Student: How can a nanobody grip a site that mixes exposed hydrophobic side chains, charged residues and a glycine-rich loop offering mostly backbone? The target is a response regulatory domain-containing protein from Alphaproteobacteria.

Target: MTSLGIAVLVVEDEPLVRMDIVGELEDQGFHVLEAGNALEAIAILADNPVVNVVFTDVDMPGGVDGLELARIVRERSPQIQVVVTSGHRVVAETDLPPSVKFIPKPYVPDQIIRTILHIADPK

Starting nanobody: EVQVVESGGGLVQPGGSLRLSCAASGFTFNDKTQAIGWYRQAPGNQHERVAIILPGGITFYPDSVKGRFTISRDNAKNTGYLQMNSLKSEDTAVYYCATEVLPGRGLMETYWGQGTQVTVSS

Computed backbone of the complex, before any changes:
Amino acid sequence: MTSLGIAVLVVEDEPLVRMDIVGELEDQGFHVLEAGNALEAIAILADNPVVNVVFTDVDMPGGVDGLELARIVRERSPQIQVVVTSGHRVVAETDLPPSVKFIPKPYVPDQIIRTILHIADPK
Amino acid sequence: EVQVVESGGGLVQPGGSLRLSCAASGFTFNDKTQAIGWYRQAPGNQHERVAIILPGGITFYPDSVKGRFTISRDNAKNTGYLQMNSLKSEDTAVYYCATEVLPGRGLMETYWGQGTQVTVSS
């Protein structure tokens, strides 16, 4: 039940990395949308109210990073759960918006899948 | 072709005000996906974002300028504005406008202007 009702927006600027995680999530049965940057992610969210989870890299080019995106999402759409990932900085707990989960790089896809299933479970 | 032109810089005394303009052109199809940001760089080489405005009116400011600087935009003209009040000598820098656009799925282009000098000196 859980994966069939879950729409995930993957936000990742590196196309091969994005394709890999999108493919793993689709293989698991998630409905997956993708964005290459935070500006595109905001546009997609405005057009796709079905999105339940945002999975975003922190370190992205452009004027808005993944932590700022997470803050926007949590402030404007508190029903959407957010998972952030980073490989270049330790993200301190005080830097995360409330209820945002952090997964450090390198990760394995199973770790992402389990986290999404846990936070998106409607109970 | 997207082009970015800044204007409004100059010399001002501490406590003064300036209004910078950032005119972007060459991308007129969808203003819902365009962001405008202002950055500054003083000698010593790291630039700092001082304001950004996103579609829907979402704005961010660092603490160093919050309450003194106000970003706004005219979406019909693809033009951003930075109102800078209560200027301090620390605000002396070259100010750059950056326009971020979405030319296609998964793509983002960032276009920078040449910069405009702001000098705050008594």

Tutor: We can compare variants, each against the best design so far, called the reference. All structures and binding effects are computed predictions rather than measurements. Numbering is sequential along each chain, and every replacement is in the binder.

Student: What does T33W+V101M do?

Tutor: It is predicted to be strongly deleterious. T33 in CDR1 only grazes target L39 and A43, and V101 in CDR3 grazes L39. The variant has no reliable placement, so crowding by the larger side chains is only a guess.

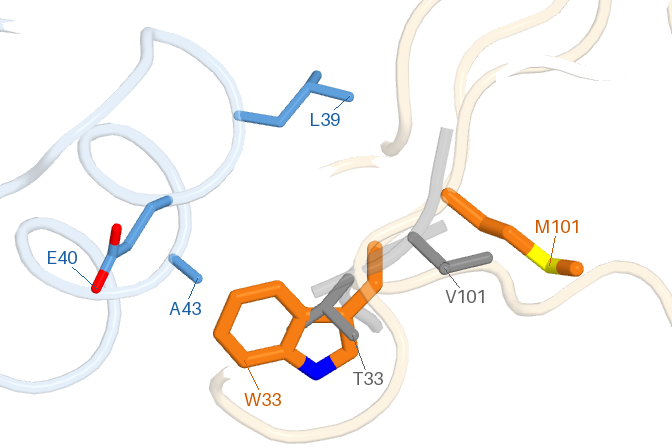
T33W+V101M near target L39, E40 and A43, with old side chains gray, new ones orange and target residues blue. The close-ups each come from a single predicted structure, whose polar contacts are dashed; the text goes by what most predictions agree on, which may be fewer bonds.

Student: And T33D+I58Y?

Tutor: Computed binding goes down sharply. I58 in CDR2 rests against target I72 and R76, where tyrosine may fit poorly. No dependable complex emerges, though, and the new charge at 33 could also be responsible.

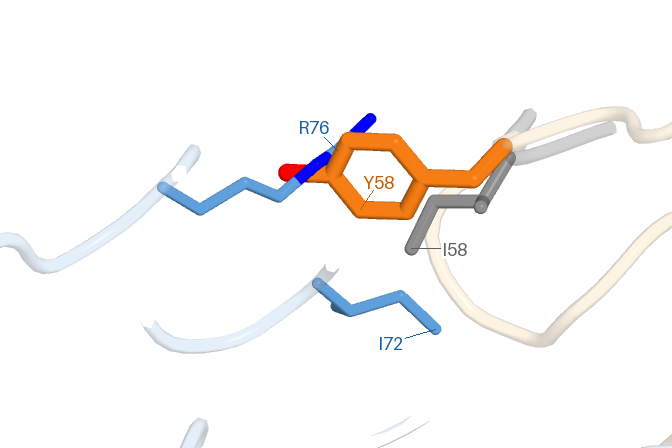
I58Y, overlaid on the reference pose, beside target I72 and R76.

Student: What about R105P?

Tutor: It is predicted to improve binding and becomes the reference. Both residues merely brush target E40, so contacts do not explain the gain. Proline restricts the backbone and may steady a useful CDR3 shape.

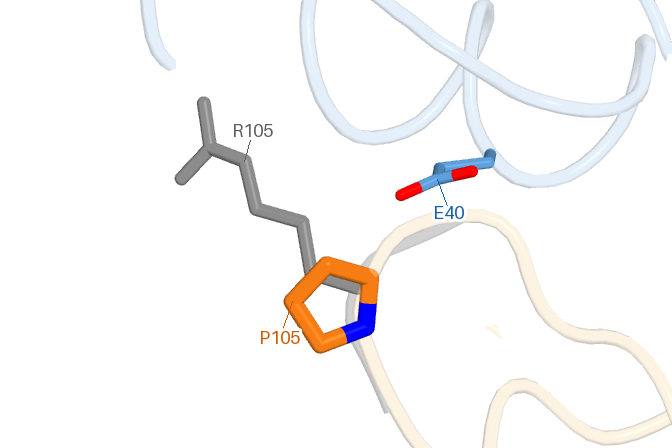
R105P beside target E40.

Student: How does P105K+M108N fare?

Tutor: It underperforms badly in silico, with no clear binding mode. It removes the proline along with a CDR3 methionine that lies against target N37 and G62. Either loss could matter.

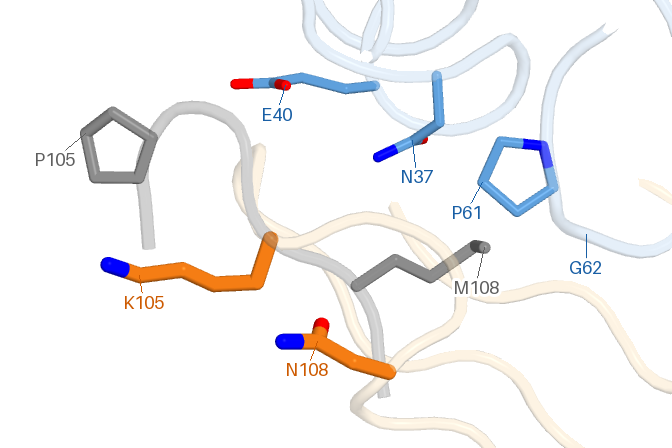
P105K+M108N, overlaid on the reference pose, near target N37, E40, P61 and G62.

Student: And I58D+M108H?

Tutor: That pair is predicted to impair binding severely. Aspartate might seem a partner for target R76, but it gives up the hydrocarbon that meets I72, while histidine puts a polar ring where methionine meets N37 and G62. The variant's placement is uncertain, and the effects cannot be separated.

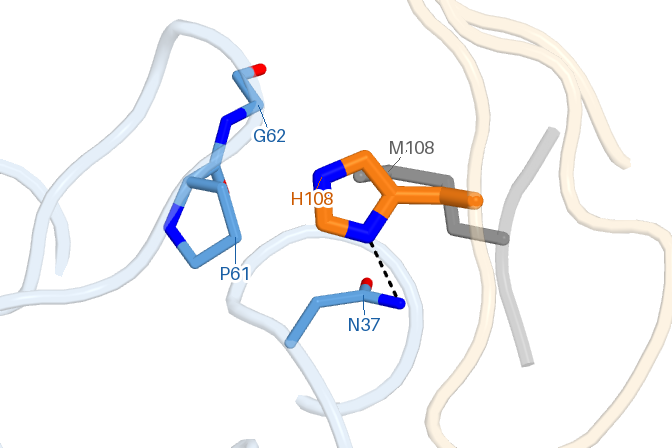
M108H near target N37, P61 and G62.

Student: What happens with A35L+L102Y?

Tutor: Computed binding falls steeply, leaving no trustworthy pose. Binder A35 and L102 both touch target L39, and L102 also meets E40. Enlarging both plausibly overfills the space around that target leucine.

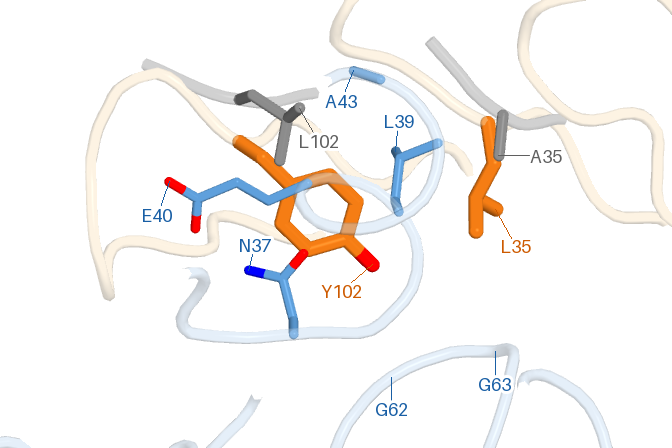
A35L+L102Y among target N37, L39, E40, A43, G62 and G63.

Student: And P105L alone?

Tutor: It is predicted to be highly deleterious, and the bound arrangement is unresolved. Since P105 hardly reaches target E40, I infer that its value lies in backbone geometry, which another nonpolar side chain cannot supply.

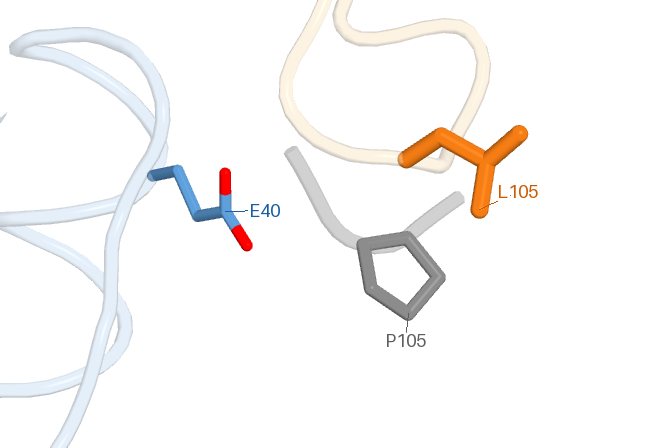
P105L beside target E40.

Student: What does E100Y do?

Tutor: It is predicted to diminish binding greatly. E100 in CDR3 sits against target G62 and hydrogen-bonds to the backbone of G63. Tyrosine touches both glycines but loses that bond, and binder I52 loses its contact with G63. Packing apparently cannot substitute for the polar interaction.

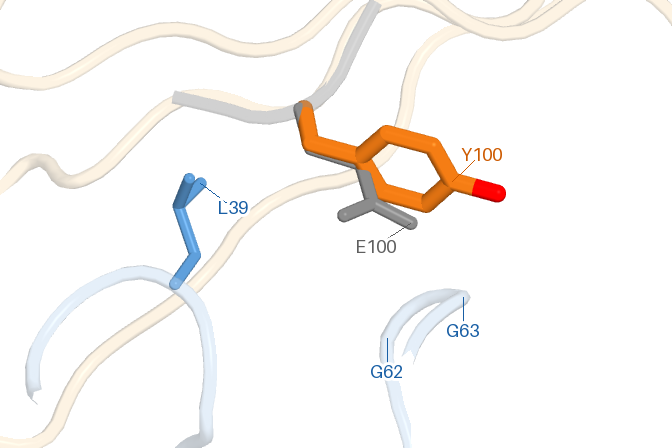
E100Y near target L39, G62 and G63.

Student: How about I52N+P55L?

Tutor: It underperforms by a wide margin in silico and cannot be placed reliably. In CDR2, I52 covers target G63 and P55 meets target L39. Asparagine may weaken the first contact, or losing proline may reshape the loop.

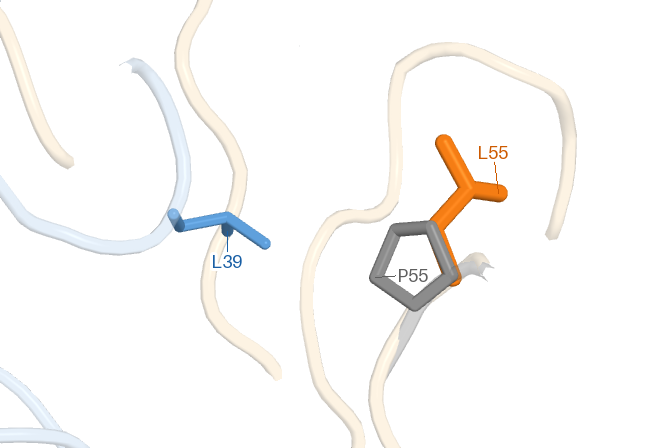
P55L, overlaid on the reference pose, beside target L39.

Student: And I52W+E100S?

Tutor: Computed binding drops heavily, with no convincing complex. Both original residues engage target G63. Tryptophan may be too bulky there, and serine too short to reach the backbone.

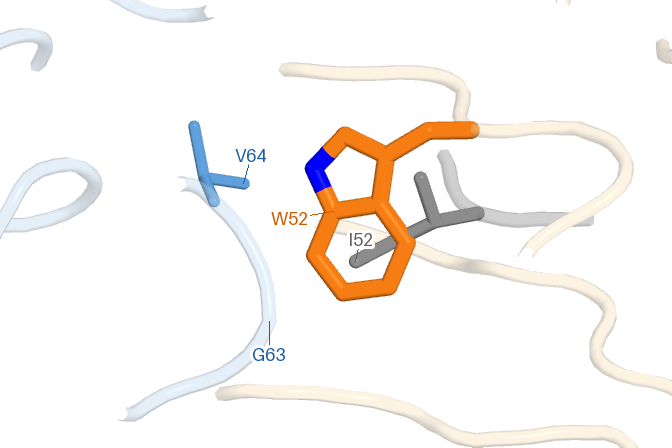
I52W beside target G63 and V64.

Student: What about Q34T+G106F?

Tutor: It is predicted to boost binding, and both replacements enter the reference. Binder position 106 keeps its backbone hydrogen bond to target E40, while the new ring lies across target R18, E34, A35 and G36. Binder Q34 skims target L39, whereas T34 makes no steady contact. The added packing is the likelier cause, although neither replacement is tested alone.

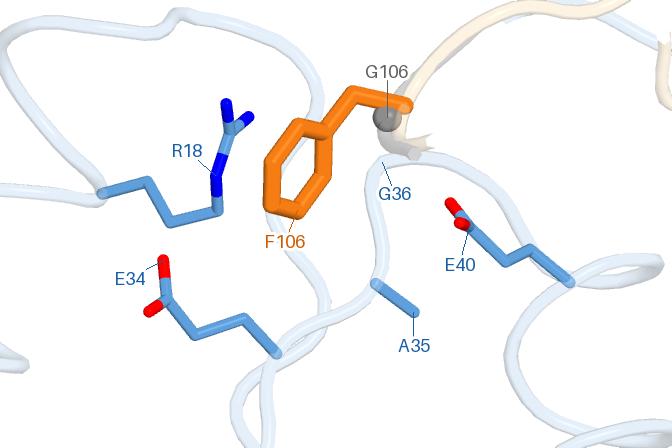
G106F with target R18, E34, A35, G36 and E40.

Student: How does M108E fare?

Tutor: It is predicted to impair binding severely, and no credible pose remains. In the current reference, M108 contacts target N37, P61 and G62. A carboxylate there would probably shed water without finding a positive partner.

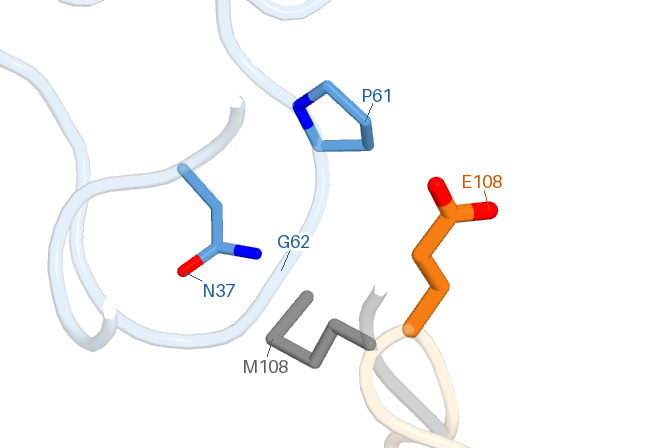
M108E near target N37, P61 and G62.

Student: And F60L+M108L?

Tutor: This variant outperforms in silico and becomes the reference. L60 in CDR2 retains phenylalanine's contacts with target E68 and I72, while L108 keeps target N37 and P61 but leaves G62. Both positions stay hydrophobic, but the contacts do not show why the pair helps or which replacement matters.

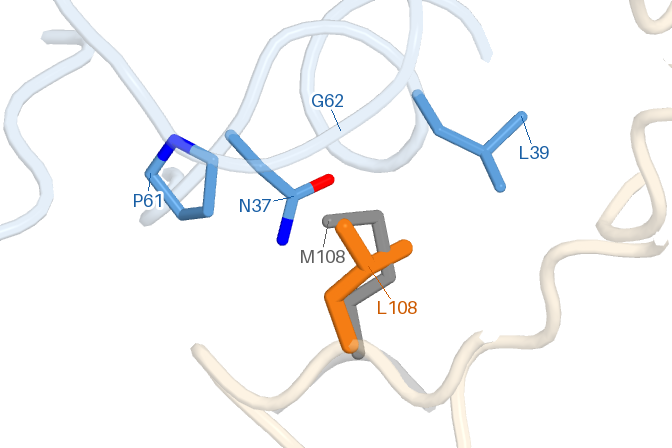
M108L near target N37, L39, P61 and G62.

Student: What does I52S+I58K do?

Tutor: It is predicted to be strongly deleterious, with no settled orientation. Serine offers less surface to target G63, and lysine brings positive charge to the position facing target I72 and R76. Lost packing and repulsion are both plausible.

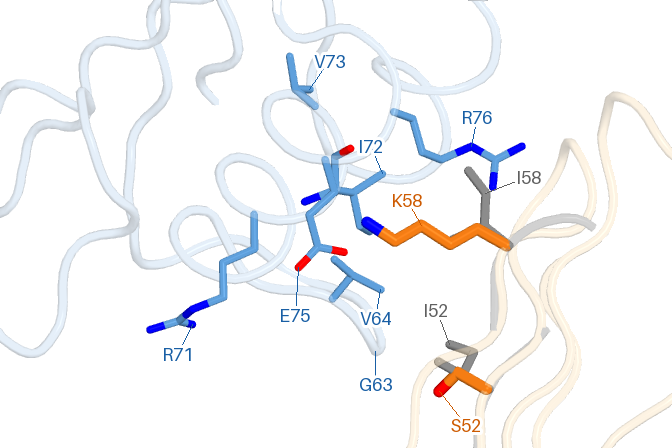
I52S+I58K, overlaid on the reference pose, with target residues including G63, V64, I72 and R76.

Student: And E100A+L108F?

Tutor: Computed binding goes far down, and the geometry is uncertain. Alanine cannot make glutamate's hydrogen bond to target G63, and phenylalanine may fit poorly against target N37 and P61.

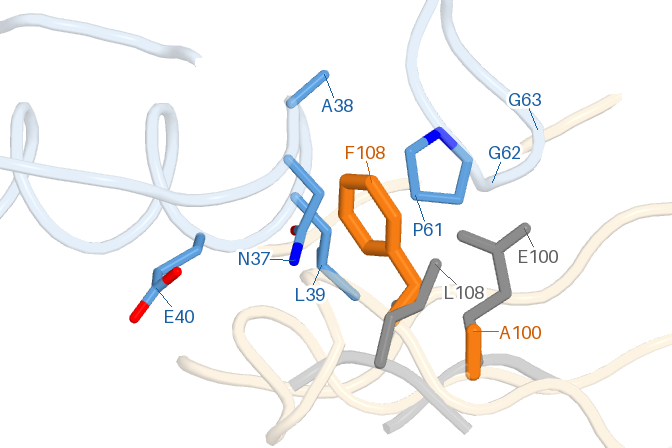
E100A+L108F, overlaid on the reference pose, with target residues including N37, P61, G62 and G63.

Student: What about E100F+L107T?

Tutor: It is predicted to diminish binding greatly. F100 touches target G62 and G63 without the hydrogen bond, echoing tyrosine, while position 107 only grazes target N37 either way. Binder L108 shifts from target N37 to G62, and binder F106 loses target G36. The missing bond is a likely cause, though L107T may contribute.

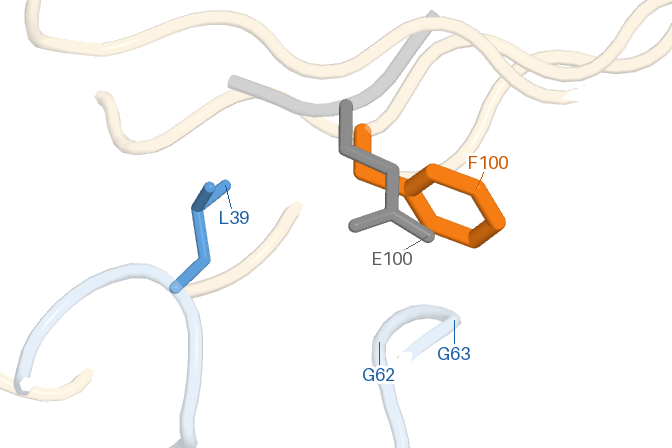
E100F near target L39, G62 and G63.

Student: Which design ranks highest overall?

Tutor: The one carrying Q34T+F60L+R105P+G106F+M108L. It is predicted to bind far better than the start, with a confidently modelled interface that also includes a hydrogen bond from the backbone of binder G56 to target R76.

Its sequence: EVQVVESGGGLVQPGGSLRLSCAASGFTFNDKTTAIGWYRQAPGNQHERVAIILPGGITLYPDSVKGRFTISRDNAKNTGYLQMNSLKSEDTAVYYCATEVLPGPFLLETYWGQGTQVTVSS

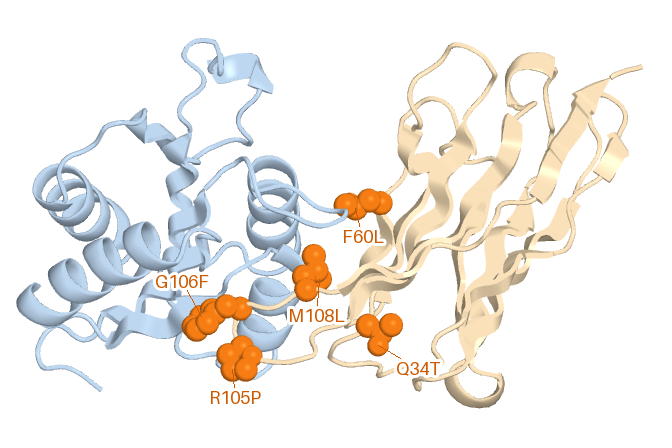
The whole final complex, with the target pale blue, the binder pale orange and side chains that differ from the start as orange spheres.

Student: So what does this target want from a binder?

Tutor: The predictions favor polar partners for the glycine loop, surrounded by fitted hydrophobic packing. Binder E100 bonds to the backbone of target G63, as does framework R49, which also forms a salt bridge with target E68 but is never varied. Binder A35, P55 and L102 surround target L39, binder I52 and L54 cover target G63 and V64, and binder I58 and L60 meet target I72. In CDR3, the favored combination is proline at 105, phenylalanine at 106 and leucine at 108.

Single replacements argue against tyrosine at 100, leucine at 105 and negative charge at 108. Paired replacements suggest, less firmly, avoiding extra bulk around target L39 and polar, charged or large aromatic side chains at binder positions 52 and 58.